Target, an acetyltransferase: MNGTASIDARLAVRAYRPSDCAACALIYVRARIVAFPWRPATSFALADFERDSQDESVLVAERDGQVVGLLSVCPDERFIHLLFVDPDHHRTGVGRRLLAHALEALGPRVWLKCQQKNLPALAFYRSQGWSVTPGGADEVGPWSYVASPAANVAQP

Starting binder, a minibinder: MREELERLLEELLRMMKALGADEESLRRFREFFREKMEEFFRKAREARSEEERERAYREFMDFVETLLWISDPALKGKKSQRPPGAAI

Backbone model:
Amino acid sequence: MNGTASIDARLAVRAYRPSDCAACALIYVRARIVAFPWRPATSFALADFERDSQDESVLVAERDGQVVGLLSVCPDERFIHLLFVDPDHHRTGVGRRLLAHALEALGPRVWLKCQQKNLPALAFYRSQGWSVTPGGADEVGPWSYVASPAANVAQP
Amino acid sequence: MREELERLLEELLRMMKALGADEESLRRFREFFREKMEEFFRKAREARSEEERERAYREFMDFVETLLWISDPALKGKKSQRPPGAAI
């Protein structure tokens, strides 16, 4: 069966390794500049990734040997804290693969927060079957709860 | 059943207020919850088959269950109090 595996080798999700730190730090700066244009770019530092992901479980997405995305989760709270894809790889399936892997690892009932004005991210989560419910507000504005699909997604 | 759902709504609003939600956030949530509740009652009333009625009930129960588990205080720790951190 020769047609099943060759494309899958181009994009893979795996556990973070310390050697990924520089790539993740850069993605974290680049992606936040794009996602949060109302904030000064100087407020995003390379040191932020290690600080913000401390004591969390981190996954990376790798394409052709290059780290192109990251997901950081706090398992005790079932909370995805960070989900960032390098802007050069947006809309190429990286976010979908990262979320799918996180759900496989954690099981159902995973959640995250998303700013209500982040319309591209909300559209993405909805396209993946995640529910969106108004939540609270902070200094950056109103946000919504985003919850993983109901456990019966595979049932009729 | 409506009375119980209104009590649930008020309890959820009380928890959101205790966590610092402002009046506008409470208003948005109330409107959203009531829209979902009225959509369910309308679909149940207008169902033309047992299958349609069961689907409406399941969709609404999935919504309610999601609200209940996402409101669990055990899920609201130090990390989840930070600003939203996702970008695609």

Every structure and outcome here is predicted, and none rests on a binding measurement.

## Mutant 1

Problem: Does changing the binder's isoleucine 88 to threonine leave its predicted affinity intact?

Solution: No, predicted affinity drops. Ile88, at the binder's tip, rests against the target's Leu83, Ala121 and Phe124, and its backbone hydrogen-bonds to His90. Threonine only grazes the target's Leu83, Val85 and His90. A smaller, polar side chain probably suits this greasy patch less well. The starting design stays.

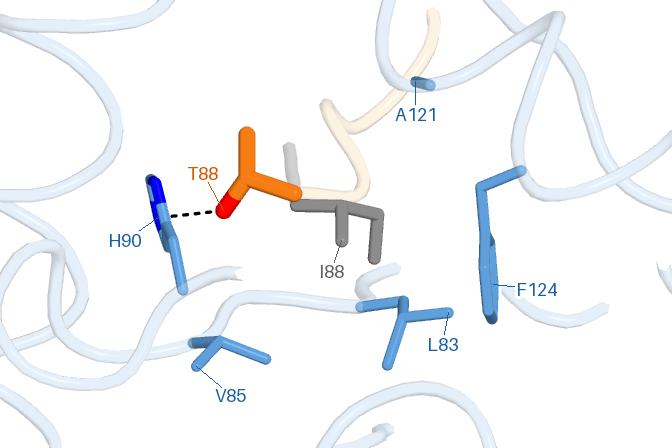
Isoleucine 88 to threonine near the target's Leu83, His90 and Phe124, with the old side chain gray, the new one orange and target residues blue. In every panel, a dashed line is a polar contact in that particular model; the text counts only contacts that most of the models share.

## Mutant 2

Problem: If we change phenylalanine 29 to arginine, threonine 66 to valine and leucine 75 to isoleucine, do we lose predicted affinity?

Solution: Yes, it falls steeply, and no reliable binding pose emerges. In the starting binder, Phe29 of helix 2 leans on the target's Thr133. In helix 3, Thr66 skims the target's Ser131 and Ala147, while Leu75 meets Glu77 and Arg78. Swapping a nonpolar ring for a charge may be costly, but the three effects cannot be separated.

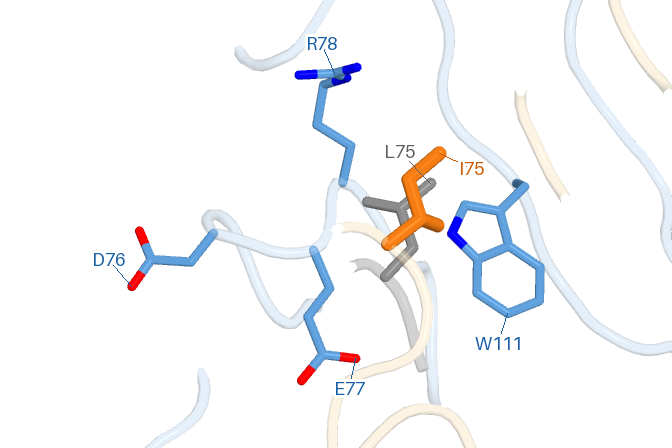
Leucine 75 to isoleucine beside the target's Glu77 and Arg78.

## Mutant 3

Problem: Would you expect tryptophan 69 to phenylalanine, lysine 76 to serine and isoleucine 88 to valine to make a better or a worse binder?

Solution: A far worse one, by prediction, with no dependable pose. The binder's Trp69, in helix 3, spans the target's Arg109, Val110, Trp111 and Ala147, and its Lys76 lies along Trp111 and Tyr145. All three substitutions shrink a contacting side chain, so lost packing is a plausible shared cause.

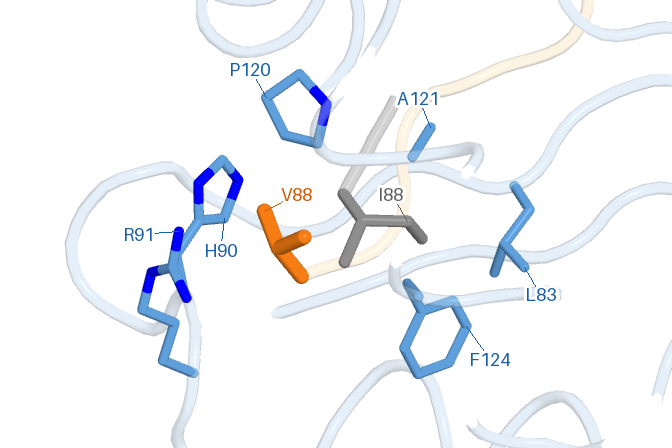
Isoleucine 88 to valine near the target's Leu83, Ala121 and Phe124.

## Mutant 4

Problem: Does predicted affinity survive phenylalanine 32 to histidine, tryptophan 69 to aspartate and glycine 85 to glutamine?

Solution: No, it drops sharply, and the binder finds no convincing placement. Its Phe32, in helix 2, normally covers the target's Thr133 and Pro134, and Gly85 in its tail pairs backbone to backbone with the target's Leu83. The mutant makes two aromatic contacts more polar and adds bulk at a glycine; any of these could be responsible.

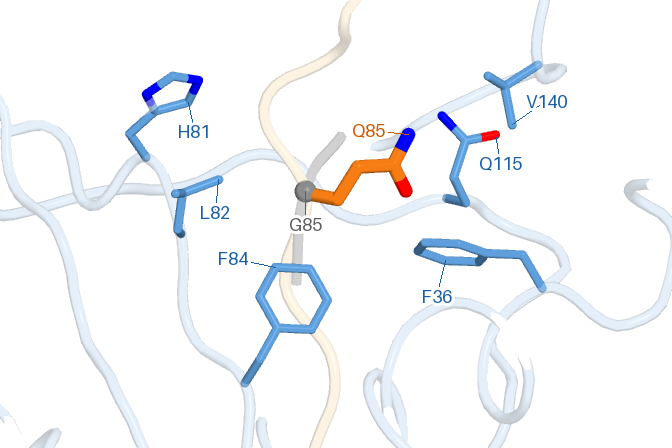
Glycine 85 to glutamine near the target's His81, Leu82 and Phe84.

## Mutant 5

Problem: If we change glycine 77 to leucine, do we lose predicted affinity?

Solution: Yes, heavily, and the pose becomes uncertain. The binder's Gly77 sits just past helix 3, where its backbone hydrogen-bonds to the target's Glu77. Glycine permits backbone angles that other residues resist, so leucine may distort this turn or crowd it.

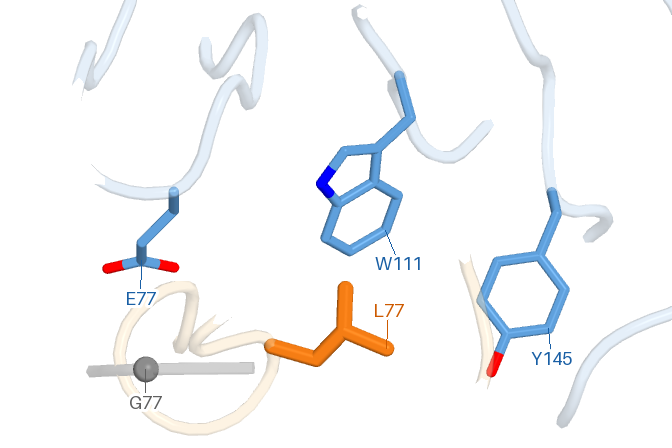
Glycine 77 to leucine, laid onto the earlier design's pose, near the target's Glu77, Trp111 and Tyr145.

## Mutant 6

Problem: Is the binder predicted to be better or worse with lysine 79 to tyrosine?

Solution: Much worse, with no trustworthy pose. Lys79 in the binder's tail forms a salt bridge with the target's Glu56, hydrogen-bonds to the backbone of Gln54 and lies against Cys74. Tyrosine is uncharged and stiffer, so it likely cannot serve this acidic site. The starting design remains the best design so far.

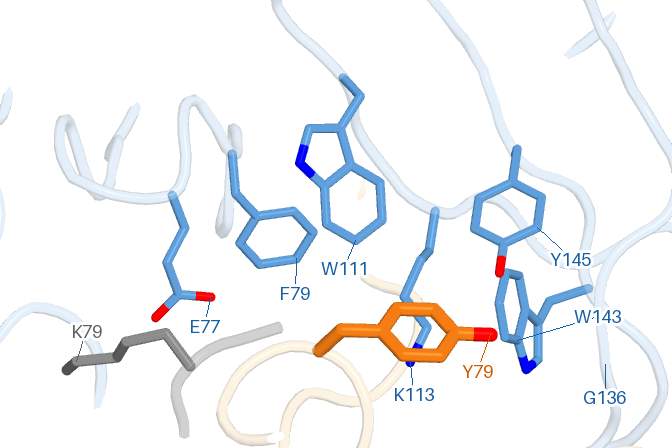
Lysine 79 to tyrosine, laid onto the earlier design's pose, with the target's Phe79, Trp111 and Lys113.

## Mutant 7

Problem: Does leucine 67 to glutamine leave predicted affinity intact?

Solution: No, it falls a long way. The binder's Leu67, in helix 3, nestles against the target's Thr133, and glutamine hydrogen-bonds to that residue instead. Meanwhile, binder Met16 and Ser25 lose touch with target Gly135 and Gly136, and binder Ala86 loses its backbone bond to target Asn118. The new hydrogen bond apparently cannot replace nonpolar packing.

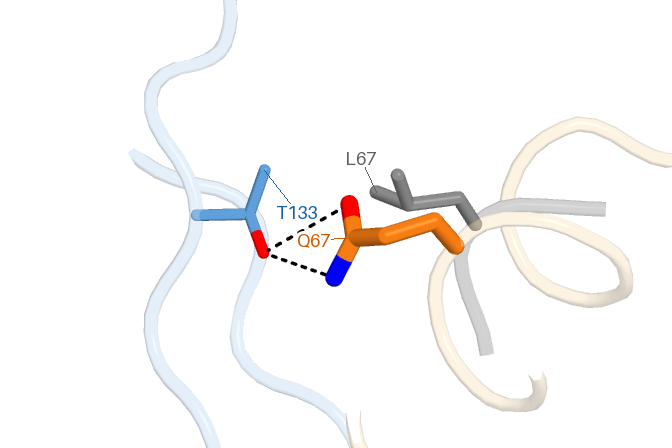
Leucine 67 to glutamine beside the target's Thr133.

## Mutant 8

Problem: If we change proline 73 to alanine, do we lose predicted affinity?

Solution: No, we gain it. The binder's Pro73 makes no lasting target contact, and alanine only brushes the target's Glu77 and Trp111, but its neighbors rearrange. Binder Ala74 takes over from Lys76 against Trp111, Lys78 takes over the backbone bond to Glu77 from Gly77, and Leu75 leaves Glu77. Proline disrupts helices, so removing it may let helix 3 settle better. This becomes the best design so far.

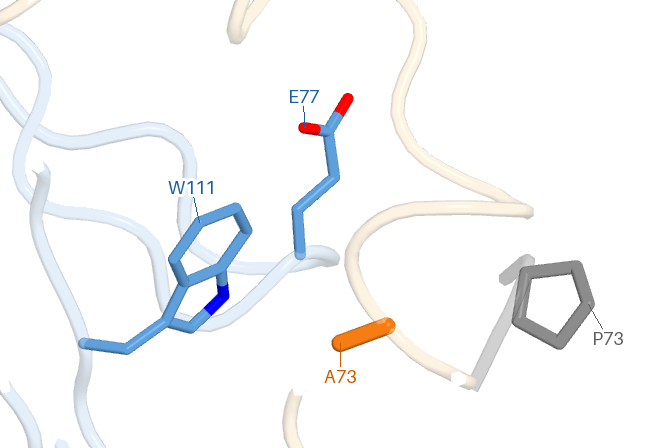
Proline 73 to alanine, with the old binder laid onto the new pose, near the target's Glu77 and Trp111.

## Mutant 9

Problem: Should glutamate 65 to valine give a better or a worse predicted binder?

Solution: A worse one. Both side chains, on the binder's helix 3, make only glancing contact with the target's Arg109, so the contacts do not explain the loss. Weaker electrostatic attraction or valine's poor fit in helices might contribute. Glu65 stays.

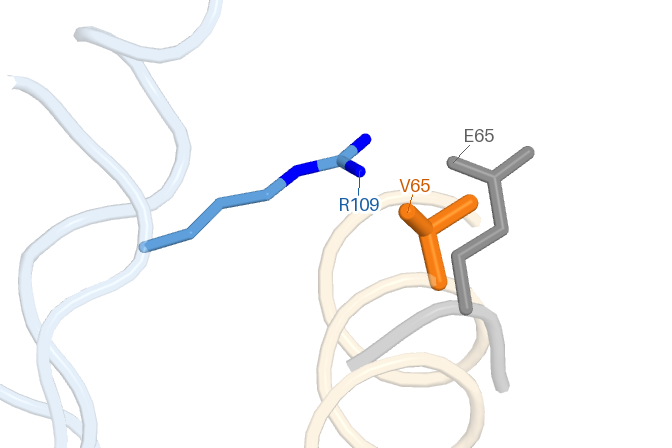
Glutamate 65 to valine near the target's Arg109.

## Mutant 10

Problem: Does alanine 74 to glutamate leave predicted affinity intact?

Solution: It does more than that: predicted affinity increases. The binder's Ala74, in helix 3, touches only the target's Trp111. Glutamate keeps that contact, lies against and hydrogen-bonds to Tyr145, and forms a salt bridge with Lys113. It seems well matched to aromatic rings bordered by a positive charge. Glu74 joins Ala73 in the best design so far.

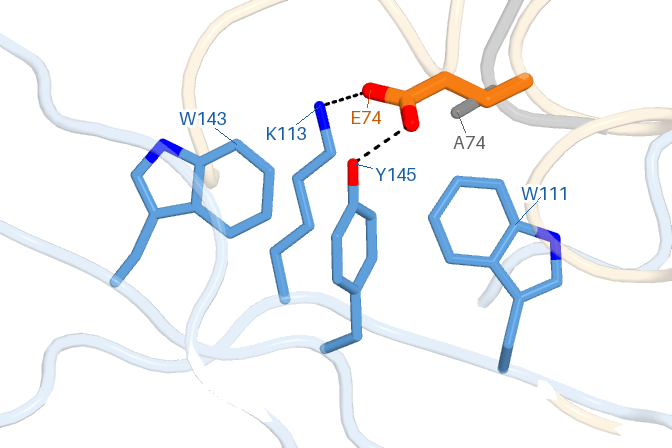
Alanine 74 to glutamate among the target's Trp111, Lys113 and Tyr145.

## Mutant 11

Problem: If we change phenylalanine 29 to methionine, aspartate 62 to serine and glutamate 74 to aspartate, do we lose predicted affinity?

Solution: Yes, it falls. The binder's Asp74 keeps the same interactions as glutamate. Its Met29 meets the target's Pro134 rather than Thr133, and its Ser62 gives up a faint contact with the target's Ala150. The loss could come from either shift or from aspartate's shorter reach, and none of the three is kept.

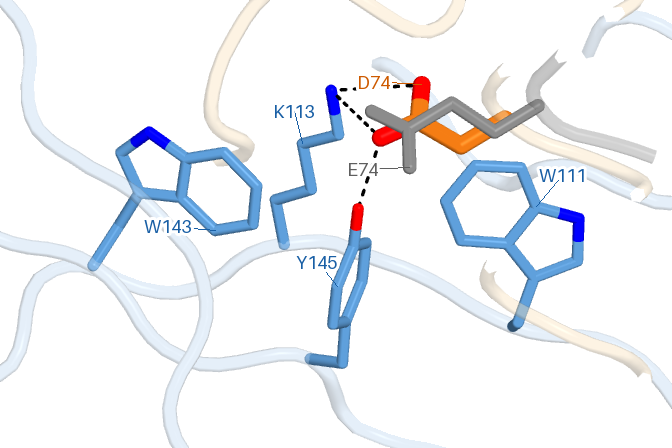
Glutamate 74 to aspartate among the target's Trp111, Lys113 and Tyr145.

## Mutant 12

Problem: Do leucine 67 to phenylalanine, serine 80 to threonine and alanine 86 to valine make a better or a worse predicted binder?

Solution: Neither; it stays comparable. The binder's Phe67 moves from the target's Thr133 to Tyr145. In the tail, Thr80 keeps serine's backbone bond to target Lys113 but loses its contacts with Glu77, Phe79 and Trp111. Binder Val86 gains packing and a backbone bond with target Leu83, which alanine only skimmed. Gains and losses may cancel, and the best design so far is unchanged.

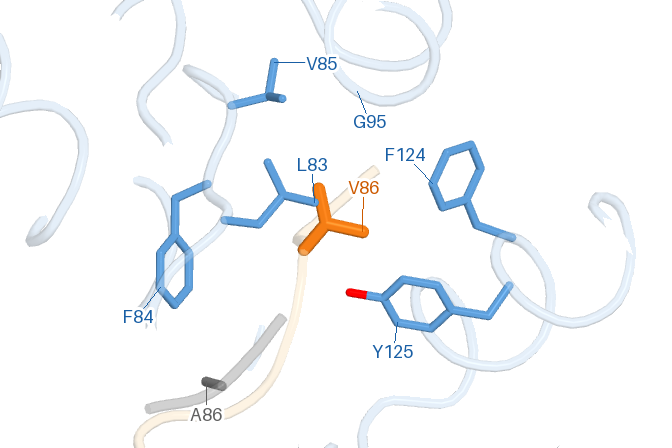
Alanine 86 to valine, with the old binder laid onto the new pose, near the target's Leu83, Phe84 and Phe124.

## Mutant 13

Problem: Does phenylalanine 32 to valine preserve predicted affinity?

Solution: No, it drops markedly. The binder's Phe32 covers the target's Thr133 and Pro134, whereas valine reaches only Pro134. Elsewhere, binder Arg28 picks up target Gln116 and Pro134, and Ala86 bonds to target Asn118, but binder Ser25 and Ser80 lose contacts with target Gly136 and Glu77. The large ring probably helps seat helix 2.

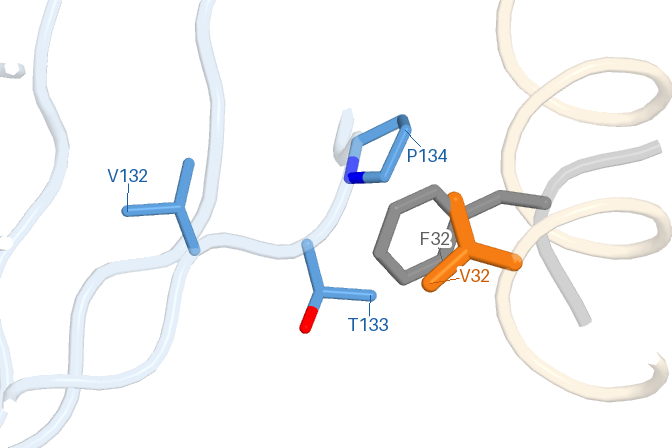
Phenylalanine 32 to valine beside the target's Thr133 and Pro134.

## Mutant 14

Problem: If we change phenylalanine 63 to alanine, glutamine 81 to asparagine and proline 83 to aspartate, do we lose predicted affinity?

Solution: Yes, a great deal, and no credible pose remains. The binder's Phe63 and Gln81 only graze the target's Thr133 and Lys113, respectively, while its Pro83 rests on the target's Asp138. Aspartate there could be repelled, and losing the helix 3 ring could loosen the binder's fold, but neither idea is tested alone.

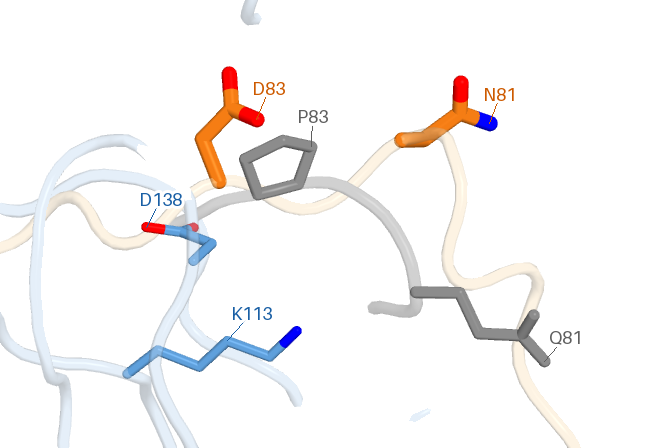
Proline 83 to aspartate and glutamine 81 to asparagine near the target's Asp138 and Lys113.

## Mutant 15

Problem: Would phenylalanine 63 to leucine, tryptophan 69 to glutamate and lysine 78 to leucine make the predicted binding better or worse?

Solution: Worse. The binder's Glu69 forms salt bridges with the target's Arg78 and Arg109 but abandons tryptophan's contacts with Val110, Trp111 and Ala147. Binder Leu78 loses the backbone bond to target Glu77, while Leu63 still just skims target Thr133. Even with another new salt bridge, from binder Asp62 to Arg109, charge pairing seems not to repay the combined losses.

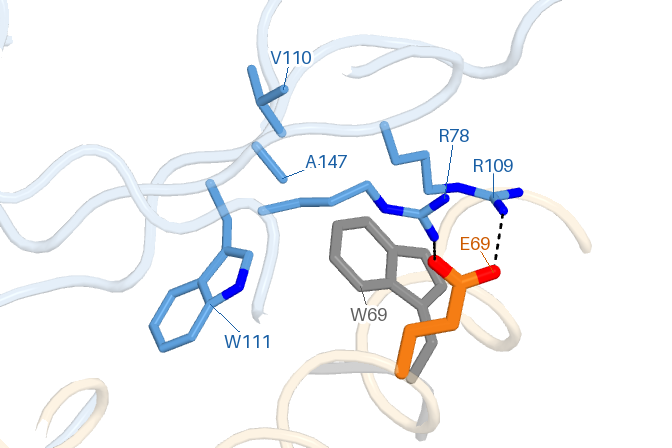
Tryptophan 69 to glutamate near the target's Arg78, Arg109 and Trp111.

## Mutant 16

Problem: Does phenylalanine 32 to alanine leave predicted affinity intact?

Solution: No, it plunges, and the binder cannot be placed reliably. A methyl group is presumably too small to cover the target's Thr133 and Pro134. As with valine, the result suggests that binder position 32 needs bulk as well as nonpolar character.

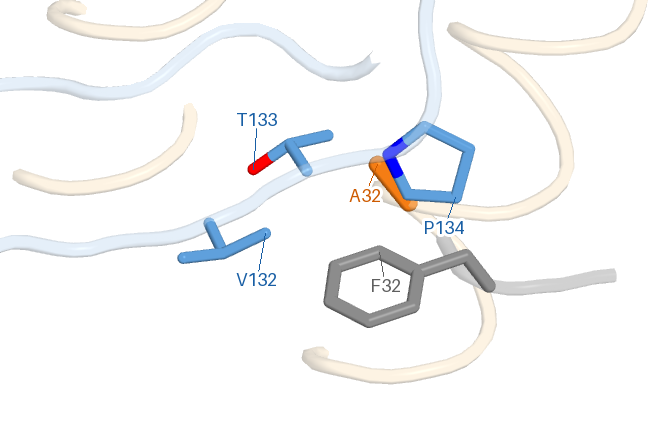
Phenylalanine 32 to alanine, laid onto the earlier design's pose, beside the target's Thr133 and Pro134.

## Mutant 17

Problem: If we change leucine 67 to methionine, serine 71 to methionine and proline 83 to glycine, do we lose predicted affinity?

Solution: No, we gain it. The binder's Met67 keeps the contact with target Thr133 and extends to Tyr145, which Met71 also reaches where serine had no lasting partner. Binder Gly83 leaves target Asp138 and just brushes His81, and binder Ala73 slips off target Trp111. Flexible nonpolar chains around Tyr145 plausibly help, though the credit cannot be divided. All three substitutions are kept.

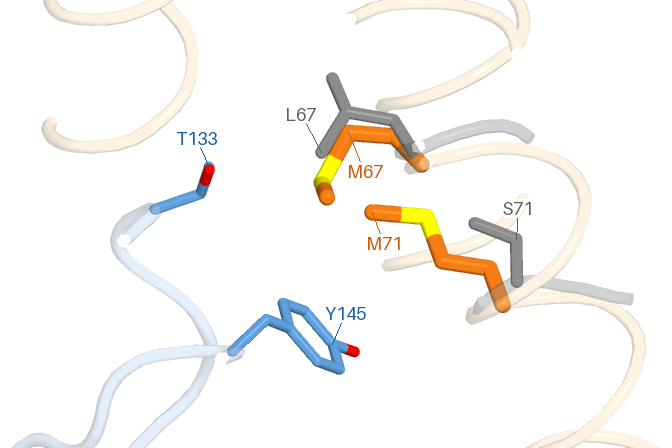
Leucine 67 to methionine and serine 71 to methionine beside the target's Thr133 and Tyr145.

## What the target wants

Mutant 17 is the best design overall, predicted to bind far better than the start and with a confidently modelled interface. It carries Met67, Met71, Ala73, Glu74 and Gly83.

Final sequence: MREELERLLEELLRMMKALGADEESLRRFREFFREKMEEFFRKAREARSEEERERAYREFMDFVETMLWIMDAELKGKKSQRGPGAAI

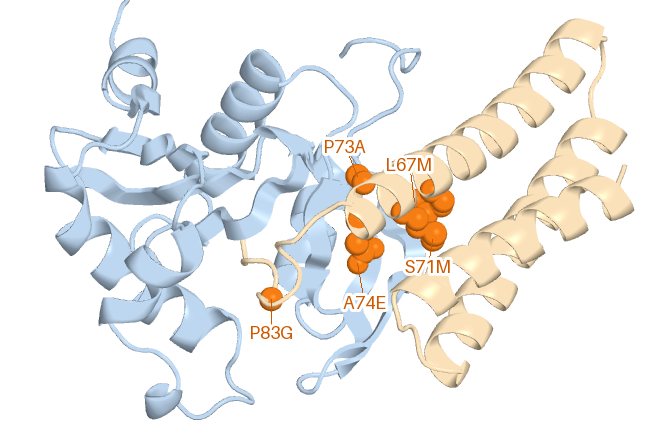
The whole final complex, with the target pale blue, the binder pale orange and side chains that differ from the start as orange spheres.

The predictions favor broad nonpolar coverage of the target's Thr133, Pro134, Trp111 and Tyr145. On the binder, that means phenylalanine at 32 and a hydrophobic residue at 67, supported by Phe29, Trp69, Ile70 and Met71, whose individual contributions are not isolated. Alanine is favored over proline at 73.

They also favor well-placed charges: binder Glu74 against target Lys113, and binder Lys79 against target Glu56. Binder Arg82 pairs with target Asp52 in both the starting and final designs, though it is never varied. In the tail, glycine is preferred to leucine at 77, and isoleucine to threonine at 88, although in the final design Ile88 rests on target His90 while Ala87 covers target Leu83 and Phe124.

By these predictions, avoid shrinking the binder's Phe32, removing the charge of Lys79, replacing Glu65 with valine, or giving up nonpolar packing merely to add a hydrogen bond or salt bridge.